Target, a bacterial DapH/DapD/GlmU-related protein: SGHPIDFERRNQGLEYAYPIVVGDNVWIGAGVQVMPGVTIGSNVVIGSGSIVTKNIPSNSVAVGNPCKVIRQITDDDRRKNWDR

Starting nanobody binder, numbered sequentially: QVQLVESGGGLVQAGGSLRLSCAVSGRTSSIKLMGWFRQAPGKEREFVATIIVSFGLSLYADSVKGRFTISRDTAKNMVFLQMNSLKIEDTALYYCAVGRGSGGGNYGSESSYDYWGQGTQVTVSS

Predicted starting complex, target first:
Amino acid sequence: SGHPIDFERRNQGLEYAYPIVVGDNVWIGAGVQVMPGVTIGSNVVIGSGSIVTKNIPSNSVAVGNPCKVIRQITDDDRRKNWDR
Amino acid sequence: QVQLVESGGGLVQAGGSLRLSCAVSGRTSSIKLMGWFRQAPGKEREFVATIIVSFGLSLYADSVKGRFTISRDTAKNMVFLQMNSLKIEDTALYYCAVGRGSGGGNYGSESSYDYWGQGTQVTVSS
């Protein structure tokens, strides 16, 4: 079947045909699902439970179902947040 | 090698607040994750909160979001967990943990954390 509950098992076969590409420094929460053929850039955080149906550009924080970018990550964000 | 020492646990009434501290020493330059897990009696250890160091981004388990705040003092190599509006269900042994990460991973998985403290007990009474 093609319904979402079976997707991860079908994703293994579909990933062979339509690979999921993930850059460097990517942090993913529990229960995240990524559709076949999606590219996730570098320096990305994907929140728990997100369903990633479209590409996620580098330097992004993304969450939700469907997964959407909610903010950008910048070098200033890294430096500014050392003491938080 | 990294060493972690938690403190600040104790007995607190429901609705109260408590602040946990974790002193991090040793070779800290390669640390990518700094976080907290907890284990209630008879349950598996579960993710509470973490800081992704390269982004300065704090992430929380749904069960504590809005009530707990993770923070750090980089100059003193300290990590904190401010726990407000405590519930009986928050009773657990709280572990500080850090991970070096190999270019990413699952920030909520124990397997992403290489060094662990001994834990500090938090007991919330009615």

All structures and outcomes here are model predictions, untested by experiment.

## Trial 1

The binder's CDR3 mutations G104->F and Y107->V are predicted to destabilize the complex, so the starting design remains the incumbent. Y107 lies against target W27, I28 and G29, a surface that the smaller valine probably covers poorly. The variant has no reliable pose, however, and the added bulk at 104 could also be responsible.

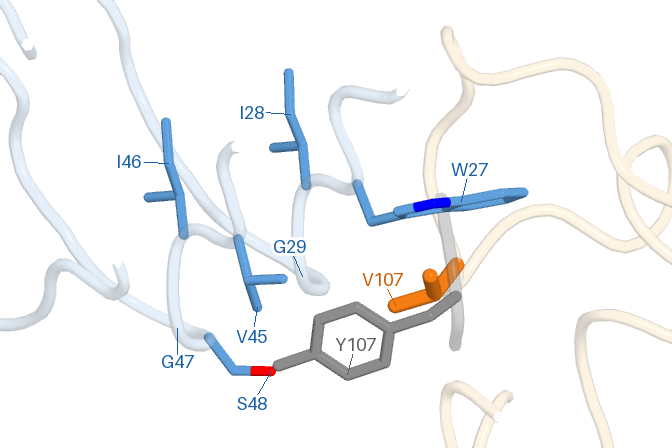
Y107->V beside target W27, I28 and S48, with the old side chain gray, the new one orange and target residues blue. Only one of the repeated predictions is pictured each time, with dashes for its possible hydrogen bonds; a bond that most other predictions lack is treated as absent in the text.

## Trial 2

With G104->T and N106->M in CDR3, computed binding is essentially unchanged, and the incumbent stays. Unlike glycine, T104 hydrogen-bonds to the target backbone at N25 and V26 and packs against V26. M106 only grazes the target, as asparagine does, while binder R72 loses contact with target W82. The new hydrogen bonds thus come without a net gain.

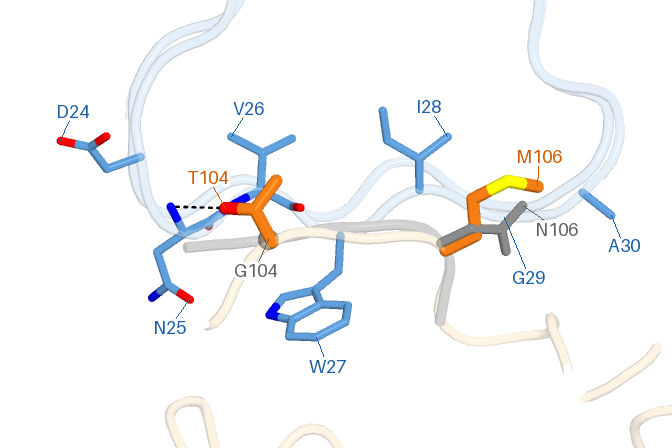
G104->T and N106->M beside target D24 through A30.

## Trial 3

Combining L59->P in CDR2 with G101->E, G105->S and N106->D in CDR3 sends computed binding sharply down. In the incumbent, L59 contacts target V45, and G105 makes backbone hydrogen bonds with target V26 and I28. Proline may distort CDR2 and serine may crowd the backbone pairing, though the model cannot place the variant reliably.

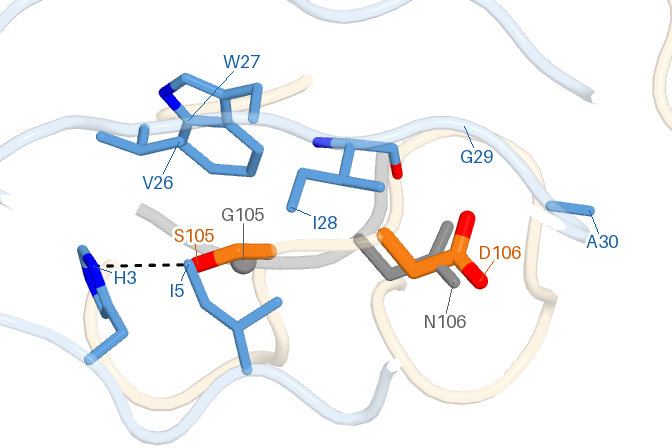
G105->S and N106->D beside target V26 through A30.

## Trial 4

F55->D, G56->E and L57->F in CDR2, with Y107->W in CDR3, make the nanobody much less likely to bind, by the model. No dependable pose emerges. F55 rests on target N25, N43, V45 and I73, and burying aspartate against this partly hydrophobic patch is plausibly costly.

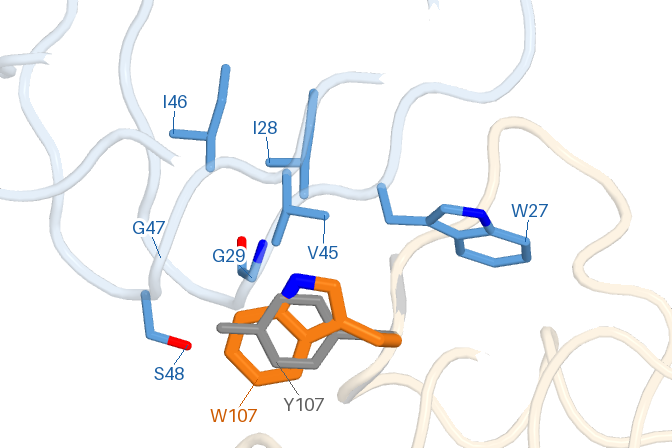
Y107->W, overlaid on the incumbent's pose, beside target W27, I28 and S48.

## Trial 5

F55->L in CDR2 and G103->N in CDR3 are predicted to stabilize the complex, and this variant becomes the incumbent. Leucine keeps a hydrophobic side chain against target N43 and I73 but gives up N25 and V45. N103 retains the backbone hydrogen bond to target N25 and adds packing there.

The pose also shifts: binder R19 forms a salt bridge with target D83, binder L57 reaches target D77, and framework S71 takes over from T74 against target W82. Either mutation could underlie the gain.

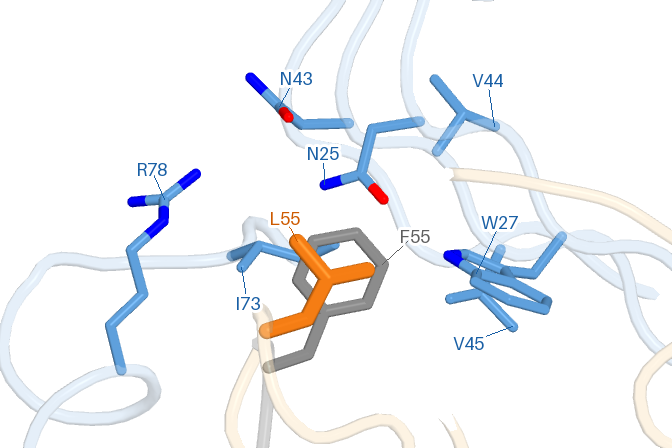
F55->L beside target N25, N43, V45 and I73.

## Trial 6

Computed binding goes up with G104->S, N106->H, Y107->F and S109->A in CDR3, and all are carried forward. S104 adds hydrogen bonds to the target backbone at N25 and V26. Whereas N106 simply rests on target I28, H106 hydrogen-bonds to the backbone of I28 and A30 and packs against G29 and A30. F107 keeps the ring contacts but loses the bond to target S48, suggesting that the tyrosine hydroxyl is dispensable. A109 makes no lasting contact.

Elsewhere, binder G56 gains a backbone hydrogen bond to target N81 as T74 loses its bond there, and binder N103 switches its bond from target N25 to W27.

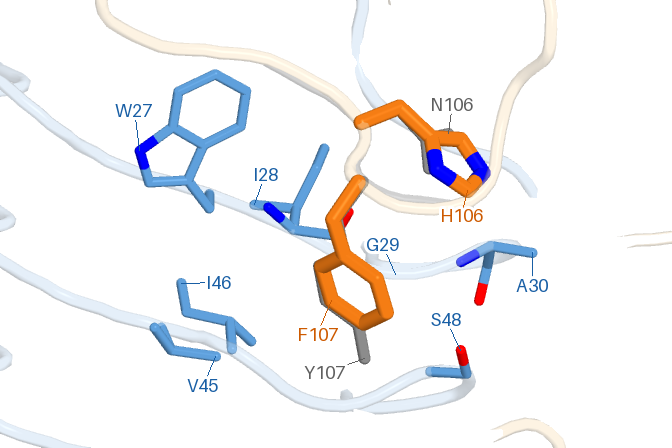
Y107->F and N106->H beside target W27 through A30 and S48.

## Trial 7

L33->Y, S58->Q, S102->Y and N103->Q, spread over all three CDRs, are predicted to destabilize the complex greatly. The incumbent's L33 and N103 both engage target W27, and S102 lies close by. Larger residues may overcrowd this tryptophan, but the variant's pose is too uncertain to tell.

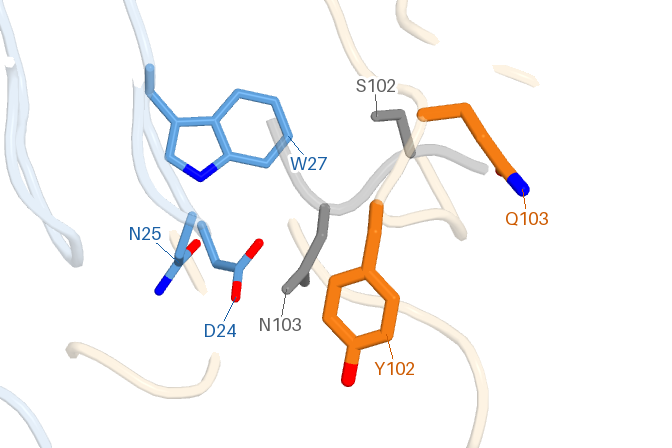
N103->Q and S102->Y, overlaid on the incumbent's pose, beside target D24, N25 and W27.

## Trial 8

The CDR3 mutations N103->R, S104->G, G105->Y and H106->N lower computed binding steeply. Y105 packs against target W27, but the mutated positions all lose their hydrogen bonds to the target, and binder L55 leaves target I73. An aromatic contact apparently cannot replace close pairing with the target backbone.

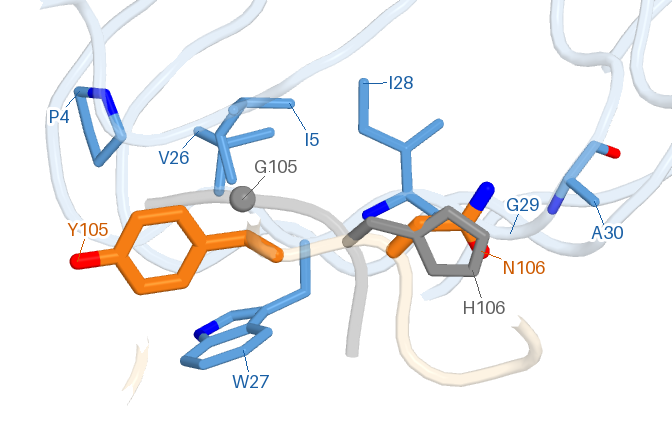
H106->N and G105->Y beside target V26 through A30.

## Trial 9

By the model, binding is far less likely with L33->F, I51->T, G56->L and N103->D. The incumbent's G56 bonds through its backbone to target N81, while its L33 and N103 meet target W27. Leucine may disfavor a CDR2 conformation open to glycine, although without a trustworthy pose the cause is unresolved.

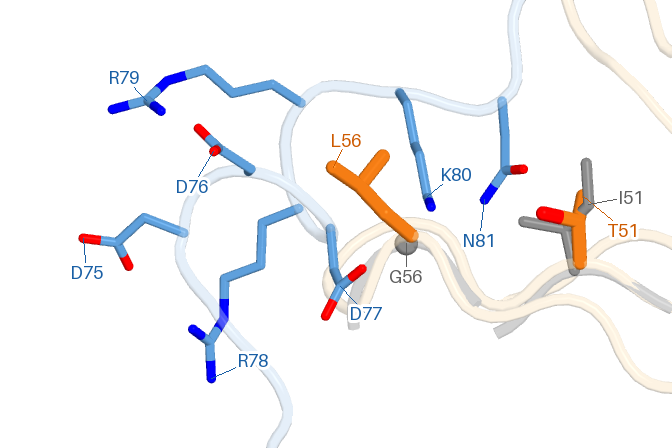
G56->L and I51->T, overlaid on the incumbent's pose, beside target D75 through N81.

## Trial 10

S58->Q in CDR2 and H106->Y in CDR3 leave computed binding about level, and neither is kept. Q58 reaches target W82, and Y106 trades histidine's hydrogen bonds for packing against target I5 and I28. Binder S102 gains contact with target P4, while binder G56 loses its bond to target N81. Added packing seems to balance lost hydrogen bonding.

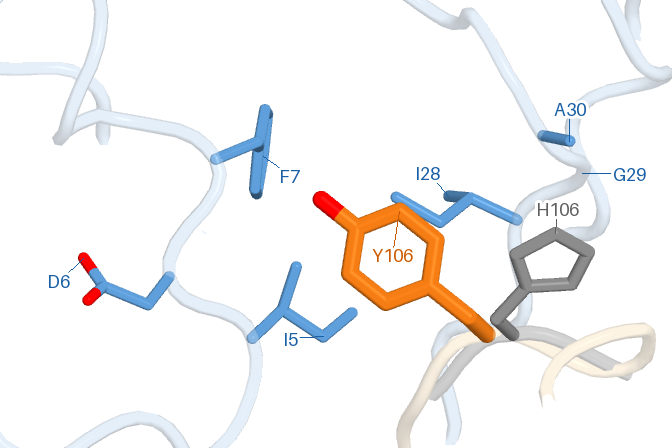
H106->Y beside target I5, I28, G29 and A30.

## Trial 11

With N103->G, S104->G, G105->P and H106->N in CDR3, computed binding goes down. P105 packs against target I28 and keeps that backbone bond, but loses the one to V26, consistent with proline's lack of an amide hydrogen. The hydrogen bonds from binder positions 103, 104 and 106 also disappear.

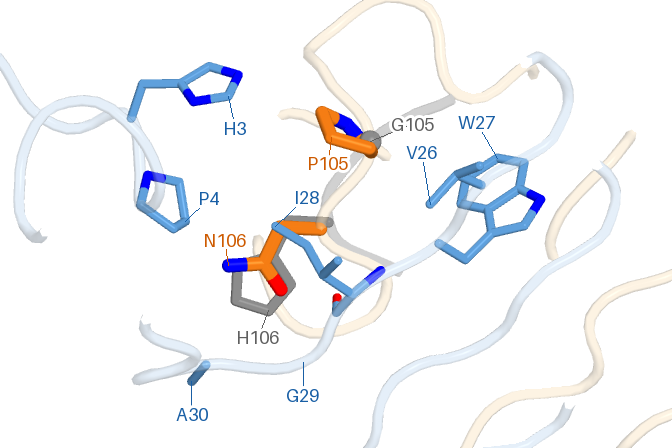
G105->P and H106->N beside target V26 through A30.

## Trial 12

K32->D, S54->Y, G105->Y and H106->W are predicted to destabilize the complex severely. They replace K32 against target W27, S54 at its hydrogen bond to target N25, and CDR3 residues that follow the target backbone. The model settles on no pose, perhaps because the large rings obstruct close approach.

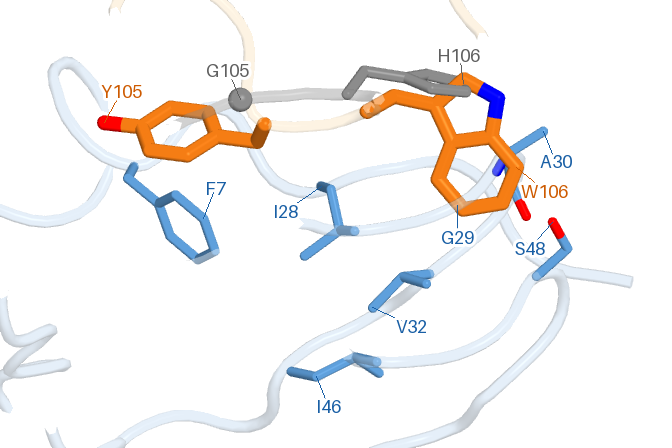
G105->Y and H106->W, overlaid on the incumbent's pose, beside target I28, G29 and A30.

## Trial 13

L33->G, L57->Y, N103->T and G105->A cause a large fall in computed binding. Glycine removes the side chain that meets target W27, tyrosine replaces a leucine resting on target I73 and D77, and even alanine may crowd the pairing at binder position 105. The new contacts cannot be assigned with confidence.

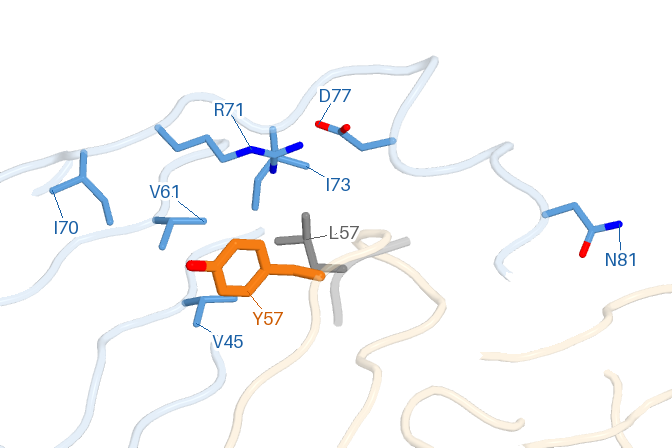
L57->Y beside target V61, R71, I73 and D77.

## Trial 14

The model finds binding much less likely after S54->K, L55->M and L57->I in CDR2 and N103->D in CDR3. It gives no reliable pose. The replacements for the leucines on target I73 remain hydrophobic, so the new charges near target N25 and W27 are plausible causes, though altered shape may also matter.

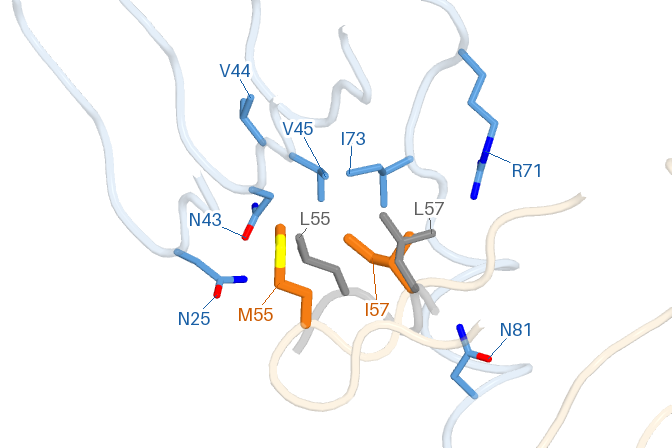
L55->M and L57->I beside target N43, V45 and I73.

## Trial 15

Computed binding drops markedly with S54->T, L55->F and L59->W in CDR2 and G105->E in CDR3. The variant's placement is uncertain. Since the starting design accommodates F55, likelier causes include tryptophan's bulk at target V45 and glutamate intruding on the backbone pairing with target V26 and I28.

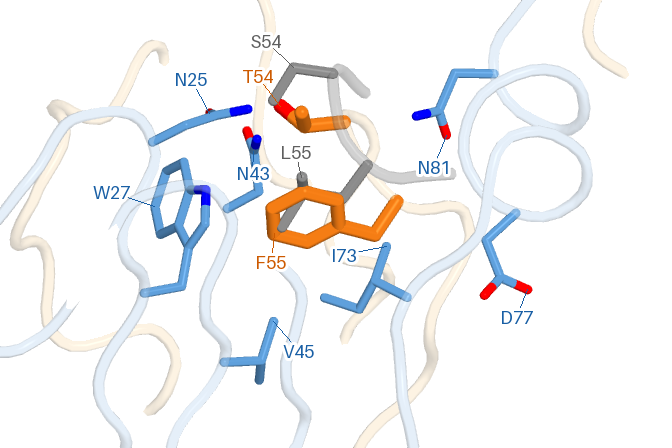
L55->F and S54->T beside target N25, N43 and I73.

## Trial 16

S30->N in CDR1, with G101->R, E110->S and S112->T in CDR3, is predicted to stabilize the complex, giving a new incumbent. None of these positions contacts the target steadily before or after, although T112 brushes target W27. Binder N103 returns its backbone bond from target W27 to N25, while binder L55 loses contact with target N25 and binder H106 loses its bond to target A30. These contacts do not explain the gain; loop conformation or the more positive net charge might contribute.

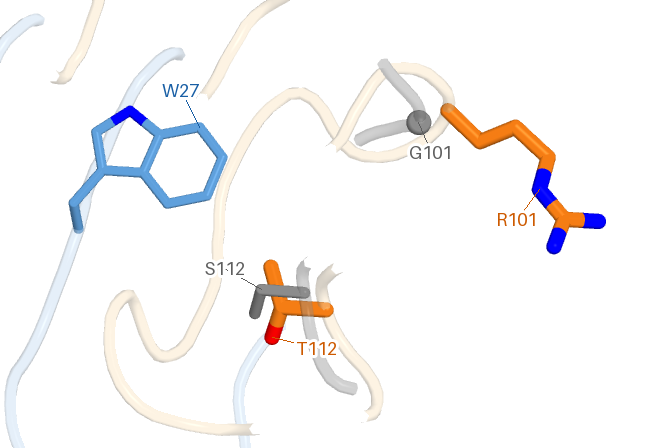
S112->T and G101->R with target W27.

## Trial 17

K32->R, S54->N, L55->Q and G105->T make binding far less likely, by the model, and the incumbent stands. S54 hydrogen-bonds to target N25 and R78, and L55 packs against target N43 and I73. A polar glutamine there, or a branched threonine in the CDR3 backbone pairing, may fit poorly, but no dependable pose is available to confirm this.

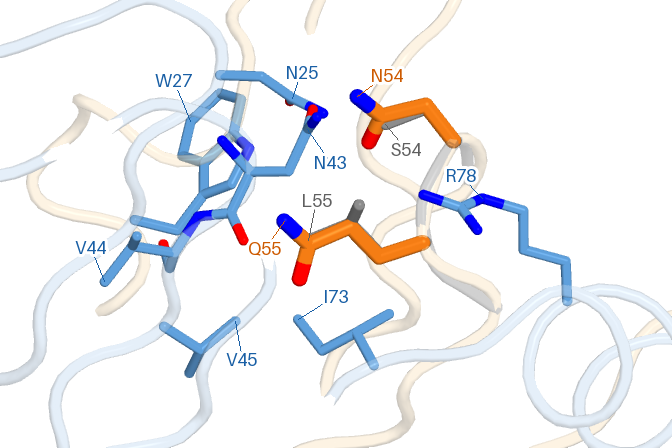
L55->Q and S54->N, overlaid on the incumbent's pose, beside target N25, N43 and I73.

## Final design and target preferences

The best design, from trial 16, combines the mutations of trials 5, 6 and 16, and its computed binding is far above that of the starting design.

Final sequence: QVQLVESGGGLVQAGGSLRLSCAVSGRTSNIKLMGWFRQAPGKEREFVATIIVSLGLSLYADSVKGRFTISRDTAKNMVFLQMNSLKIEDTALYYCAVGRRSNSGHFGASSTYDYWGQGTQVTVSS

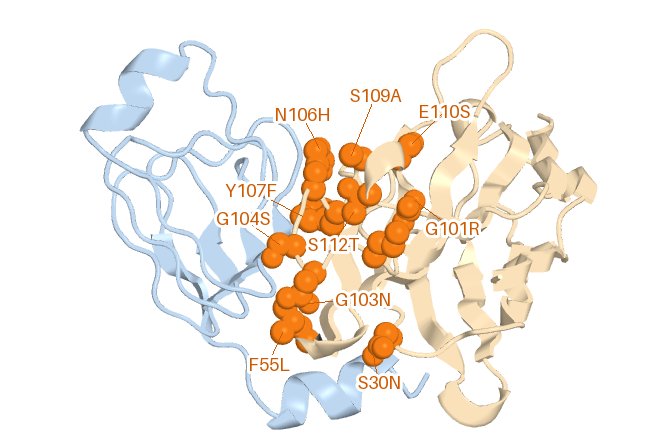
The final complex, with the target pale blue, the binder pale orange and side chains that differ from the start as orange spheres.

The predictions favor a binder whose CDR3 residues 103 to 107 hydrogen-bond along the target backbone from N25 to I28. The preferred arrangement has asparagine at 103, a small hydroxyl side chain at 104, glycine at 105, histidine or possibly tyrosine at 106, and a phenyl ring at 107. That ring joins binder K32, L33 and I52 around target W27.

In CDR2, the predictions favor a small, polar S54 at target N25, G56 at target N81, and leucines at 55, 57 and 59 over the patch containing target I73 and V45. Framework T74 adds contact with target W82.

They disfavor crowding target W27, adding charge at binder positions 54 to 56, and replacing binder G105. Every variant lacking that glycine has lower computed binding, although each carries other mutations, so these preferences are inferred from combinations.